# A nanobody against a Roseobacteraceae carrier protein

A phenylalanine on one helix of the target, a carrier domain-containing protein from Roseobacteraceae, sits surrounded by framework and loop side chains of the starting nanobody. All structures and binding outcomes here are computed predictions, and none comes from an experiment.

Target sequence: MADDVRDKVILIVQDTLRAESGRDDLLVAPEDSMDTVPEWDSLNFMRVFLSINEAFEITPDFDDAIHYTSVAKLTDFLREQVT

Starting nanobody: QVQLQESGGGLVQAGGSLRLSCAASGNTFGITLMGWYRQAPGKERELVASIFFFGATKYADSVKGRFTISRDNAKNTVYLQMNSLKPEDTAVYYCAALRLVPLSGPPPSWELTLYWGQGTQVTVSS

In silico complex, binder last:
Amino acid sequence: MADDVRDKVILIVQDTLRAESGRDDLLVAPEDSMDTVPEWDSLNFMRVFLSINEAFEITPDFDDAIHYTSVAKLTDFLREQVT
Amino acid sequence: QVQLQESGGGLVQAGGSLRLSCAASGNTFGITLMGWYRQAPGKERELVASIFFFGATKYADSVKGRFTISRDNAKNTVYLQMNSLKPEDTAVYYCAALRLVPLSGPPPSWELTLYWGQGTQVTVSS
């Protein structure tokens, strides 16, 4: 379901950013993106990209990387891949 | 602007080896991911191998164990070592690079840009 995909995306992004920043209290909301979360930088973009692709068992093209910059874009992209 | 220059393609007998190179020049700051695609006539382009800035690599199932991607950070160059080549590996091979840089301004944002090389032909004869 749509909420399941979004919730999984939020969890993966949040866990990735917490692990890399050491901020156990960091929260990621459905409207968050690389533009709104300082810890979501280019290095953590790469880690999120790897973690999402592994978790959802997908091999996206480089063109698909644009969707990995926000929770909303990523959720929409993944719904198209898993349905 | 990033420029990608491929080299190392050519004609080779089945079972042989080739090494492709892709040198990046220009505004190379922020390149997060580089890789190789290939496209045979009448087929869709496919990702062959990729390498992340921090060294992680990924391979298509069809090339695992035969191809190795590597990076020379000092030269801004990635390599594709292709061993045990098969006629099915015949394609134009394209280098690709993903660049992700911050843009200042109200509001701050990120710019994601994909760059492509011109391609190099690899032909494997039986």

That phenylalanine is target F62. Elsewhere, CDR2 covers a target helix bearing M46, F49 and L50, while CDR3 reaches the target loop from M34 to D41. Numbering is sequential along each chain and follows no antibody scheme. Each candidate is made from, and compared with, the best design so far, called the reference.

## The F62 pocket and the CDR3 contacts

The first candidate, L33Y/A96V, changes binder residues in CDR1 and CDR3 that both rest against target F62. It is a far poorer predicted binder, with no reliable placement on the target. The larger side chains may crowd the pocket, though neither can be blamed alone.

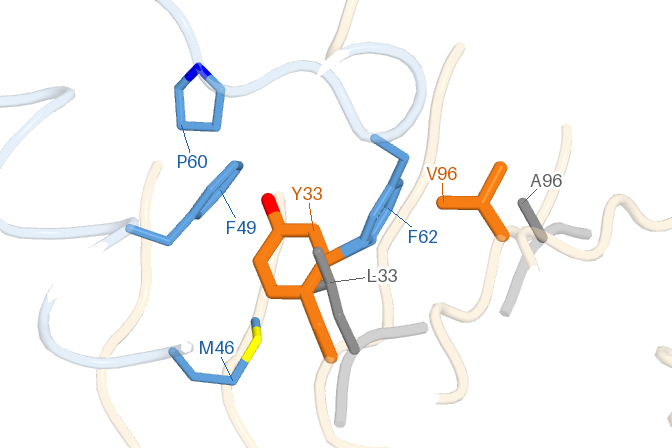
L33Y/A96V near target M46, F49, P60 and F62, with old side chains gray, new ones orange and target residues blue. Each close-up shows one of several predicted models, with close polar atoms joined by dashes; only those that persist from model to model count as bonds in the text.

In T32V/P108R, the CDR1 threonine originally contacts target M46, and the CDR3 proline grazes target D35. The pair is predicted to improve binding and becomes the reference. Binder V32 adds contact with target F45, while R108 hydrogen-bonds to the backbone of target M34, P38 and W40. Valine suits a nonpolar patch and arginine suits exposed carbonyls, so either or both may contribute.

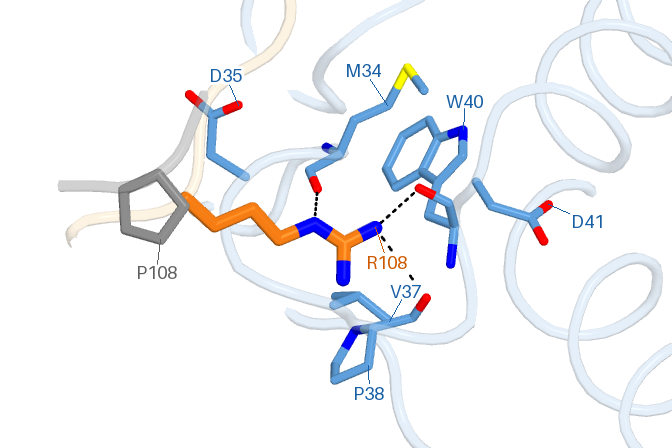
P108R beside target M34, D35, P38 and W40.

P102Y/L114Q replaces a CDR3 proline with no lasting contact and a leucine lying against target F62 and D63. Predicted affinity is lower. Binder Y102 hydrogen-bonds to the backbone of target M34 and W40, and Q114 to target D63, but binder R108 and W110 lose their bonds to target M34. The tyrosine may be competing for backbone groups already in use.

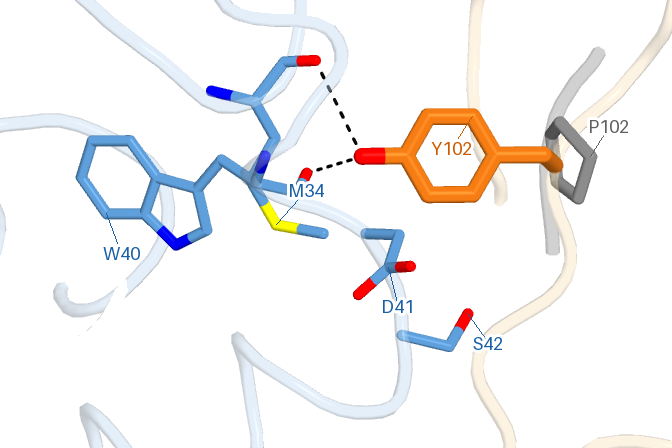
P102Y beside target M34, W40, D41 and S42.

L100F enlarges a CDR3 leucine nestled among target M34, S42 and F45. This is predicted to impair binding greatly. The ring loses target F45, as does binder V32, suggesting that the extra bulk disturbs neighbouring contacts too.

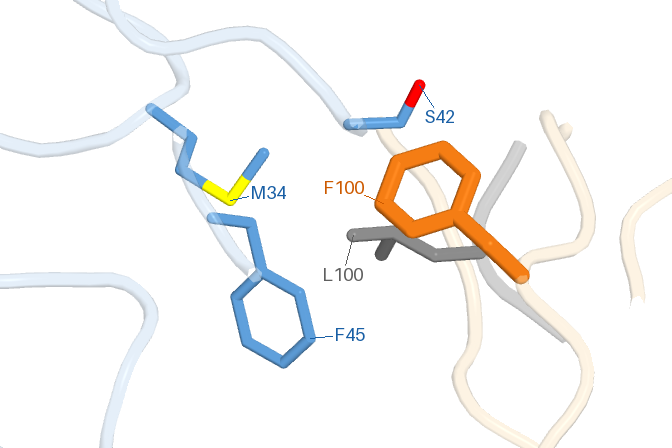
L100F with target M34, S42 and F45.

## The M46 helix and the pocket's edge

F52N removes a CDR2 ring that spans target M46, F49 and L50. Predicted affinity is much lower. Asparagine retains only target M46, and is probably too short and polar for this hydrophobic face.

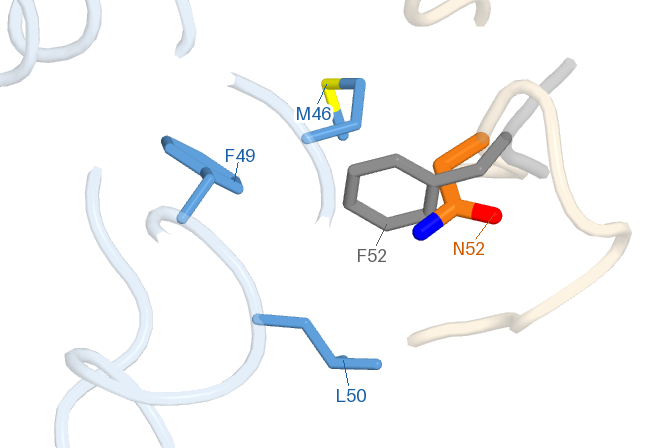
F52N with target M46, F49 and L50.

F52L/R108P exchanges the same ring for leucine and removes the arginine bonded to the target loop's backbone. The result is a much poorer predicted binder that settles into no trustworthy pose. Losing the arginine's hydrogen bonds is a plausible cost, but this candidate cannot separate the replacements.

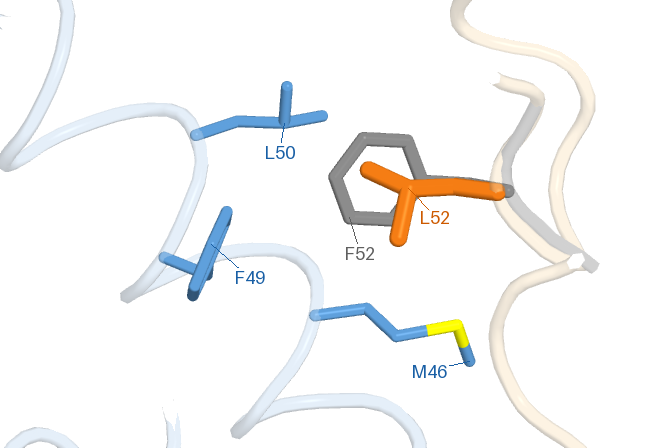
F52L laid onto the reference pose, with target M46, F49 and L50.

M34K alters the binder's own M34, a CDR1 residue that only brushes target F62. It is predicted to impair binding. Lysine stays equally peripheral, while contacts shift elsewhere and binder W110 loses its backbone bond to target D35. This position usually points into a nanobody's core, where a charge could unsettle the loops.

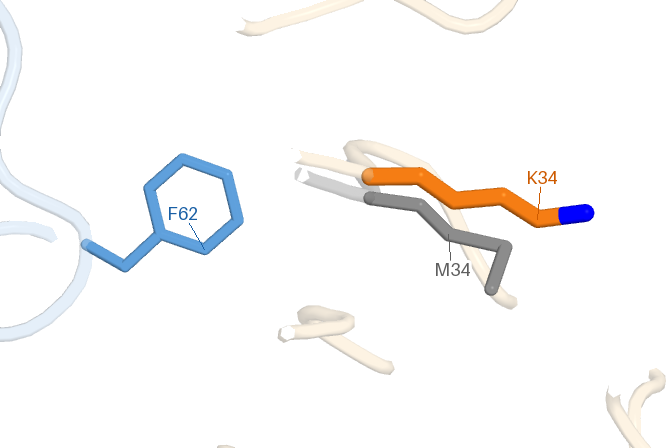
Binder M34K near target F62.

F54I trims a CDR2 ring that touches target L43, M46, R47 and L50. Predicted affinity is higher, and I54 joins V32 and R108 in the reference. Isoleucine touches only target M46, so the contacts do not explain the gain.

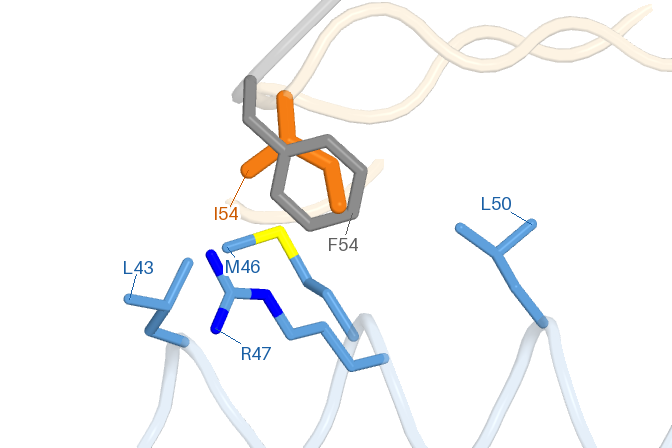
F54I with target L43, M46, R47 and L50.

## The F45 patch and the M34 loop

V32A/L114R changes the valine on target F45 and M46 and the leucine on target F62 and D63. Predicted affinity is far lower. Binder R114 forms a salt bridge with target D63, but A32 no longer reaches target F45. An exposed charge pair may be poor compensation for lost nonpolar contact, although the individual effects are unresolved.

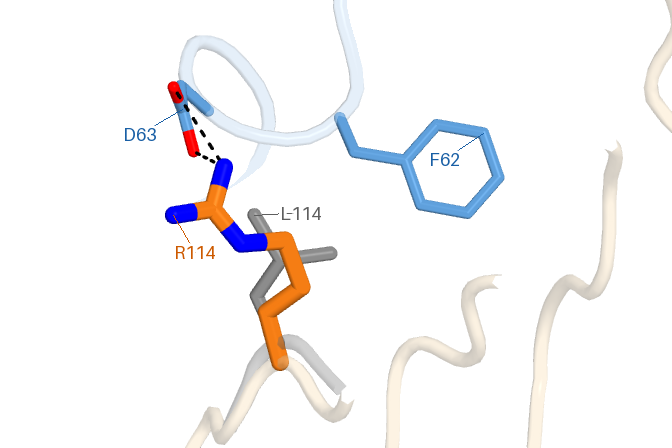
L114R beside target F62 and D63.

F52N/L112P replaces the ring on target M46, F49 and L50 along with a CDR3 leucine on target F45, A65 and I66. The combination is predicted to impair binding severely, and no dependable complex emerges. F52N is already costly alone, so any further harm from proline is uncertain.

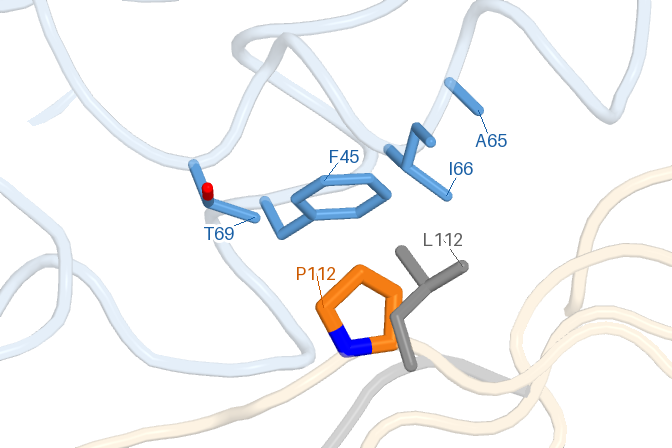
L112P with target F45, A65, I66 and T69.

W110R replaces a CDR3 tryptophan that lies across target M34, D41 and S42, hydrogen-bonds to the target M34 backbone, and bonds through its own backbone to target D35. This candidate is a far poorer predicted binder. Arginine merely touches target M34, and binder R108 loses its bond to that residue. The broad indole probably both grips the loop and helps position R108.

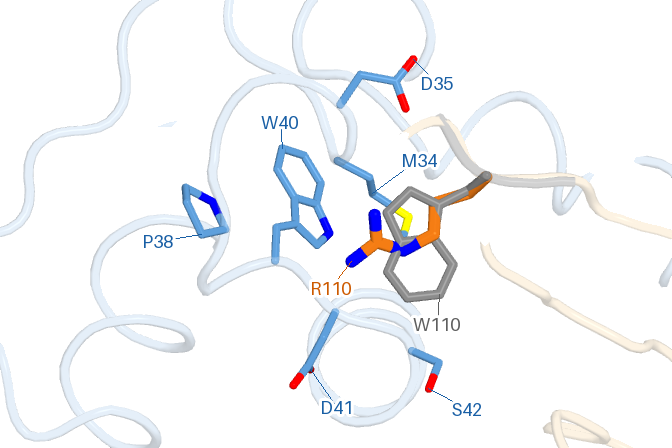
W110R with target M34, D35, D41 and S42.

L33Y/R108V alters the leucine against target F62 and the arginine bonded to target M34, P38 and W40. Predicted affinity is much lower. Valine's side chain cannot hydrogen-bond and only skims the loop. Binder Y33 still meets target F62, but binder L47 and S50 lose it, so both regions may suffer.

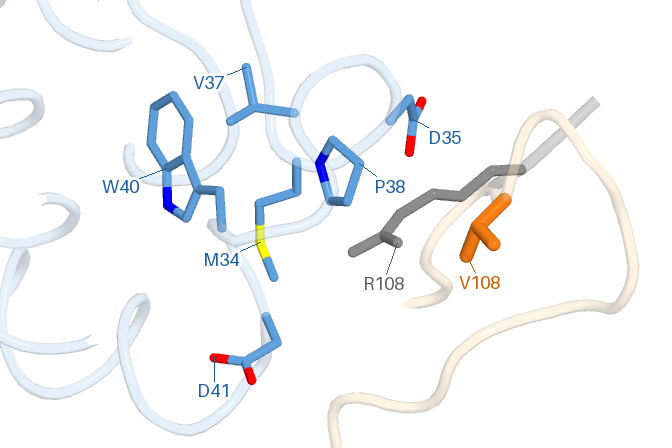
R108V with target M34, D35, P38 and W40.

S50A/W110D changes a CDR2 serine beside target F62 and the tryptophan on the target's M34 loop. It is predicted to impair binding greatly. Binder A50 keeps its contact, whereas D110 makes no stable one and R108 loses its bonds to target M34 and P38. The aspartate is the likelier cause, being small and negatively charged near target D35 and D41.

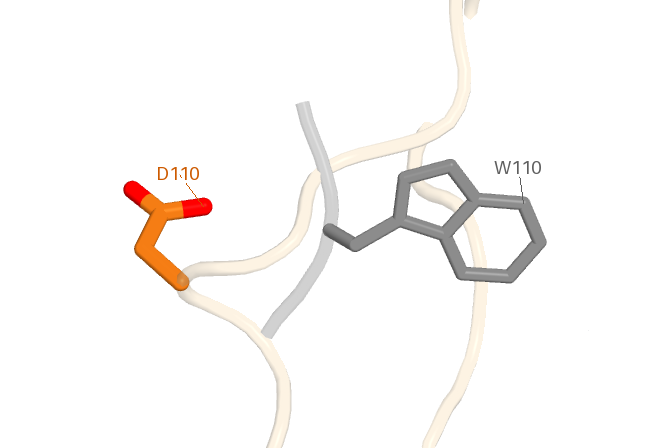
W110D with the old binder laid onto the new pose and no target residue near enough to draw.

## Around target F49 and F62

F52L/K58M replaces the ring on target M46, F49 and L50 and a CDR2 lysine with no persistent contact. It is a better predicted binder, and both replacements enter the reference. Binder L52 keeps target M46 and F49, while binder M58 and L33 now also meet F49. More nonpolar cover for that ring may explain the gain. Leucine is evidently acceptable at 52 in this setting, which suggests that the F52L/R108P result reflects the absence of R108, M58 or both.

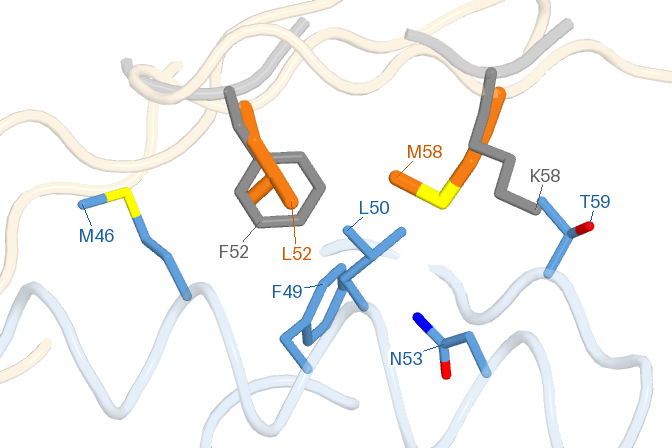
F52L/K58M with target M46, F49, L50, N53 and T59.

V32P puts proline in place of the CDR1 valine touching target F45 and M46. Predicted affinity is lower. Proline keeps both contacts, but binder M58 leaves target F49 and binder Y37 loses a hydrogen bond to target D61. A constrained backbone may shift how the nanobody sits.

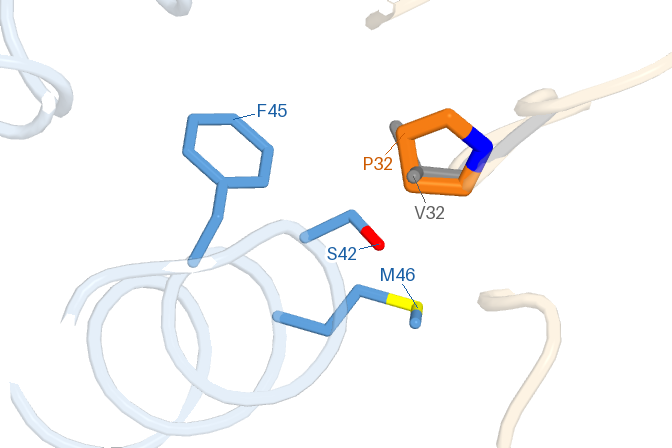
V32P with target S42, F45 and M46.

M34L changes the binder methionine at the fringe of target F62. It is a poorer predicted binder. The contacts are unchanged and offer no explanation, though together with M34K the result suggests that methionine best fits the nanobody's interior.

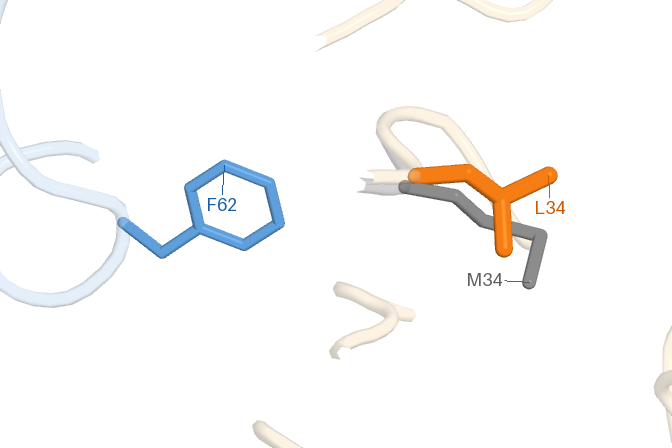
Binder M34L near target F62.

G35R/S50H enlarges a CDR1 glycine that scarcely reaches target F62 and the serine resting against that ring. The pair is predicted to impair binding severely, leaving no credible bound arrangement. There is probably too little room around the ring for these larger polar side chains.

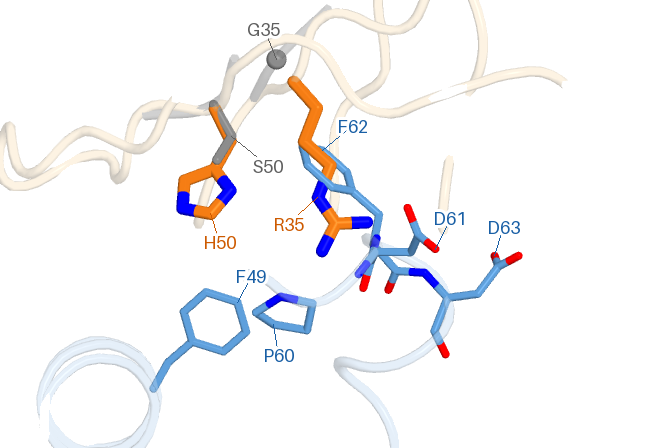
G35R/S50H laid onto the reference pose, with target F49, P60, D61, F62 and D63.

L98G removes a CDR3 side chain that contacts target F62 in the reference. Predicted affinity is far lower. Glycine hardly meets the ring, and binder R108 loses its contacts with target D35 and P38. The replacement probably both opens the pocket and loosens CDR3.

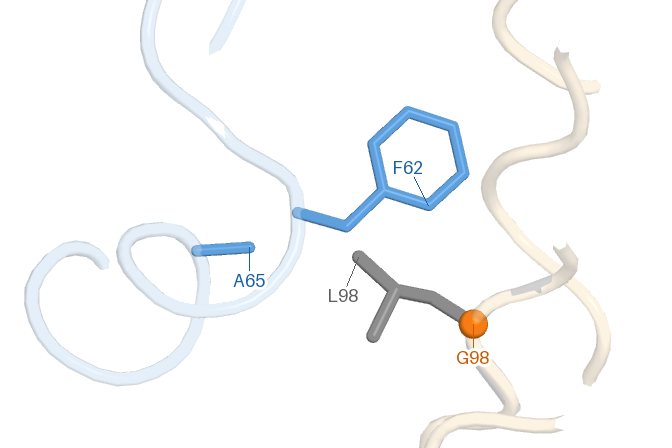
L98G with target F62 and A65.

## The whole interface

The best design is the F52L/K58M candidate, which carries T32V/F52L/F54I/K58M/P108R in all and is a far better predicted binder than the start.

Final nanobody: QVQLQESGGGLVQAGGSLRLSCAASGNTFGIVLMGWYRQAPGKERELVASILFIGATMYADSVKGRFTISRDNAKNTVYLQMNSLKPEDTAVYYCAALRLVPLSGPPRSWELTLYWGQGTQVTVSS

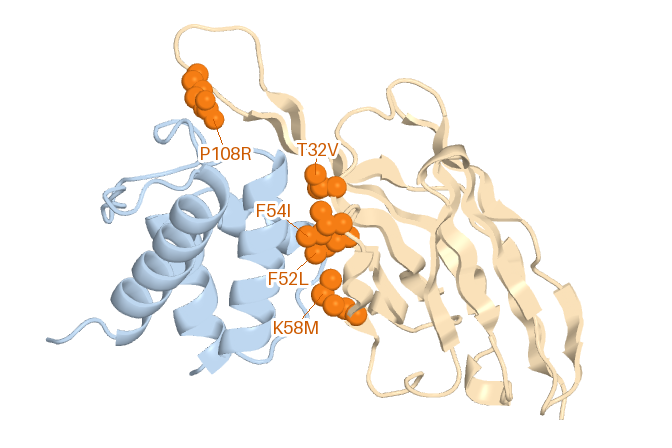
The final complex, with the target pale blue, the binder pale orange and side chains that differ from the start as orange spheres.

The predictions favor a snug, largely nonpolar pocket for target F62, built from binder L33, Y37, L47, S50, A96, L98 and L114. They favor keeping binder positions 35, 50 and 96 small, with leucine at 33 and 114, although that evidence comes from paired replacements. Single replacements support leucine at 98 and methionine at 34.

Across target F45, M46 and F49, they favor moderately sized hydrophobic side chains: binder V32, L52, I54, M58, L100 and L112. At the target's M34 loop, they favor binder W110 and R108, which combine broad contact with hydrogen bonds to the backbone.

The changes to avoid in the binder are asparagine at 52, phenylalanine at 100, proline at 32 and a charged residue at 110. New polar contacts are not enough by themselves, since the candidates that bond position 114 to target D63 lose contacts elsewhere and have lower predicted affinity.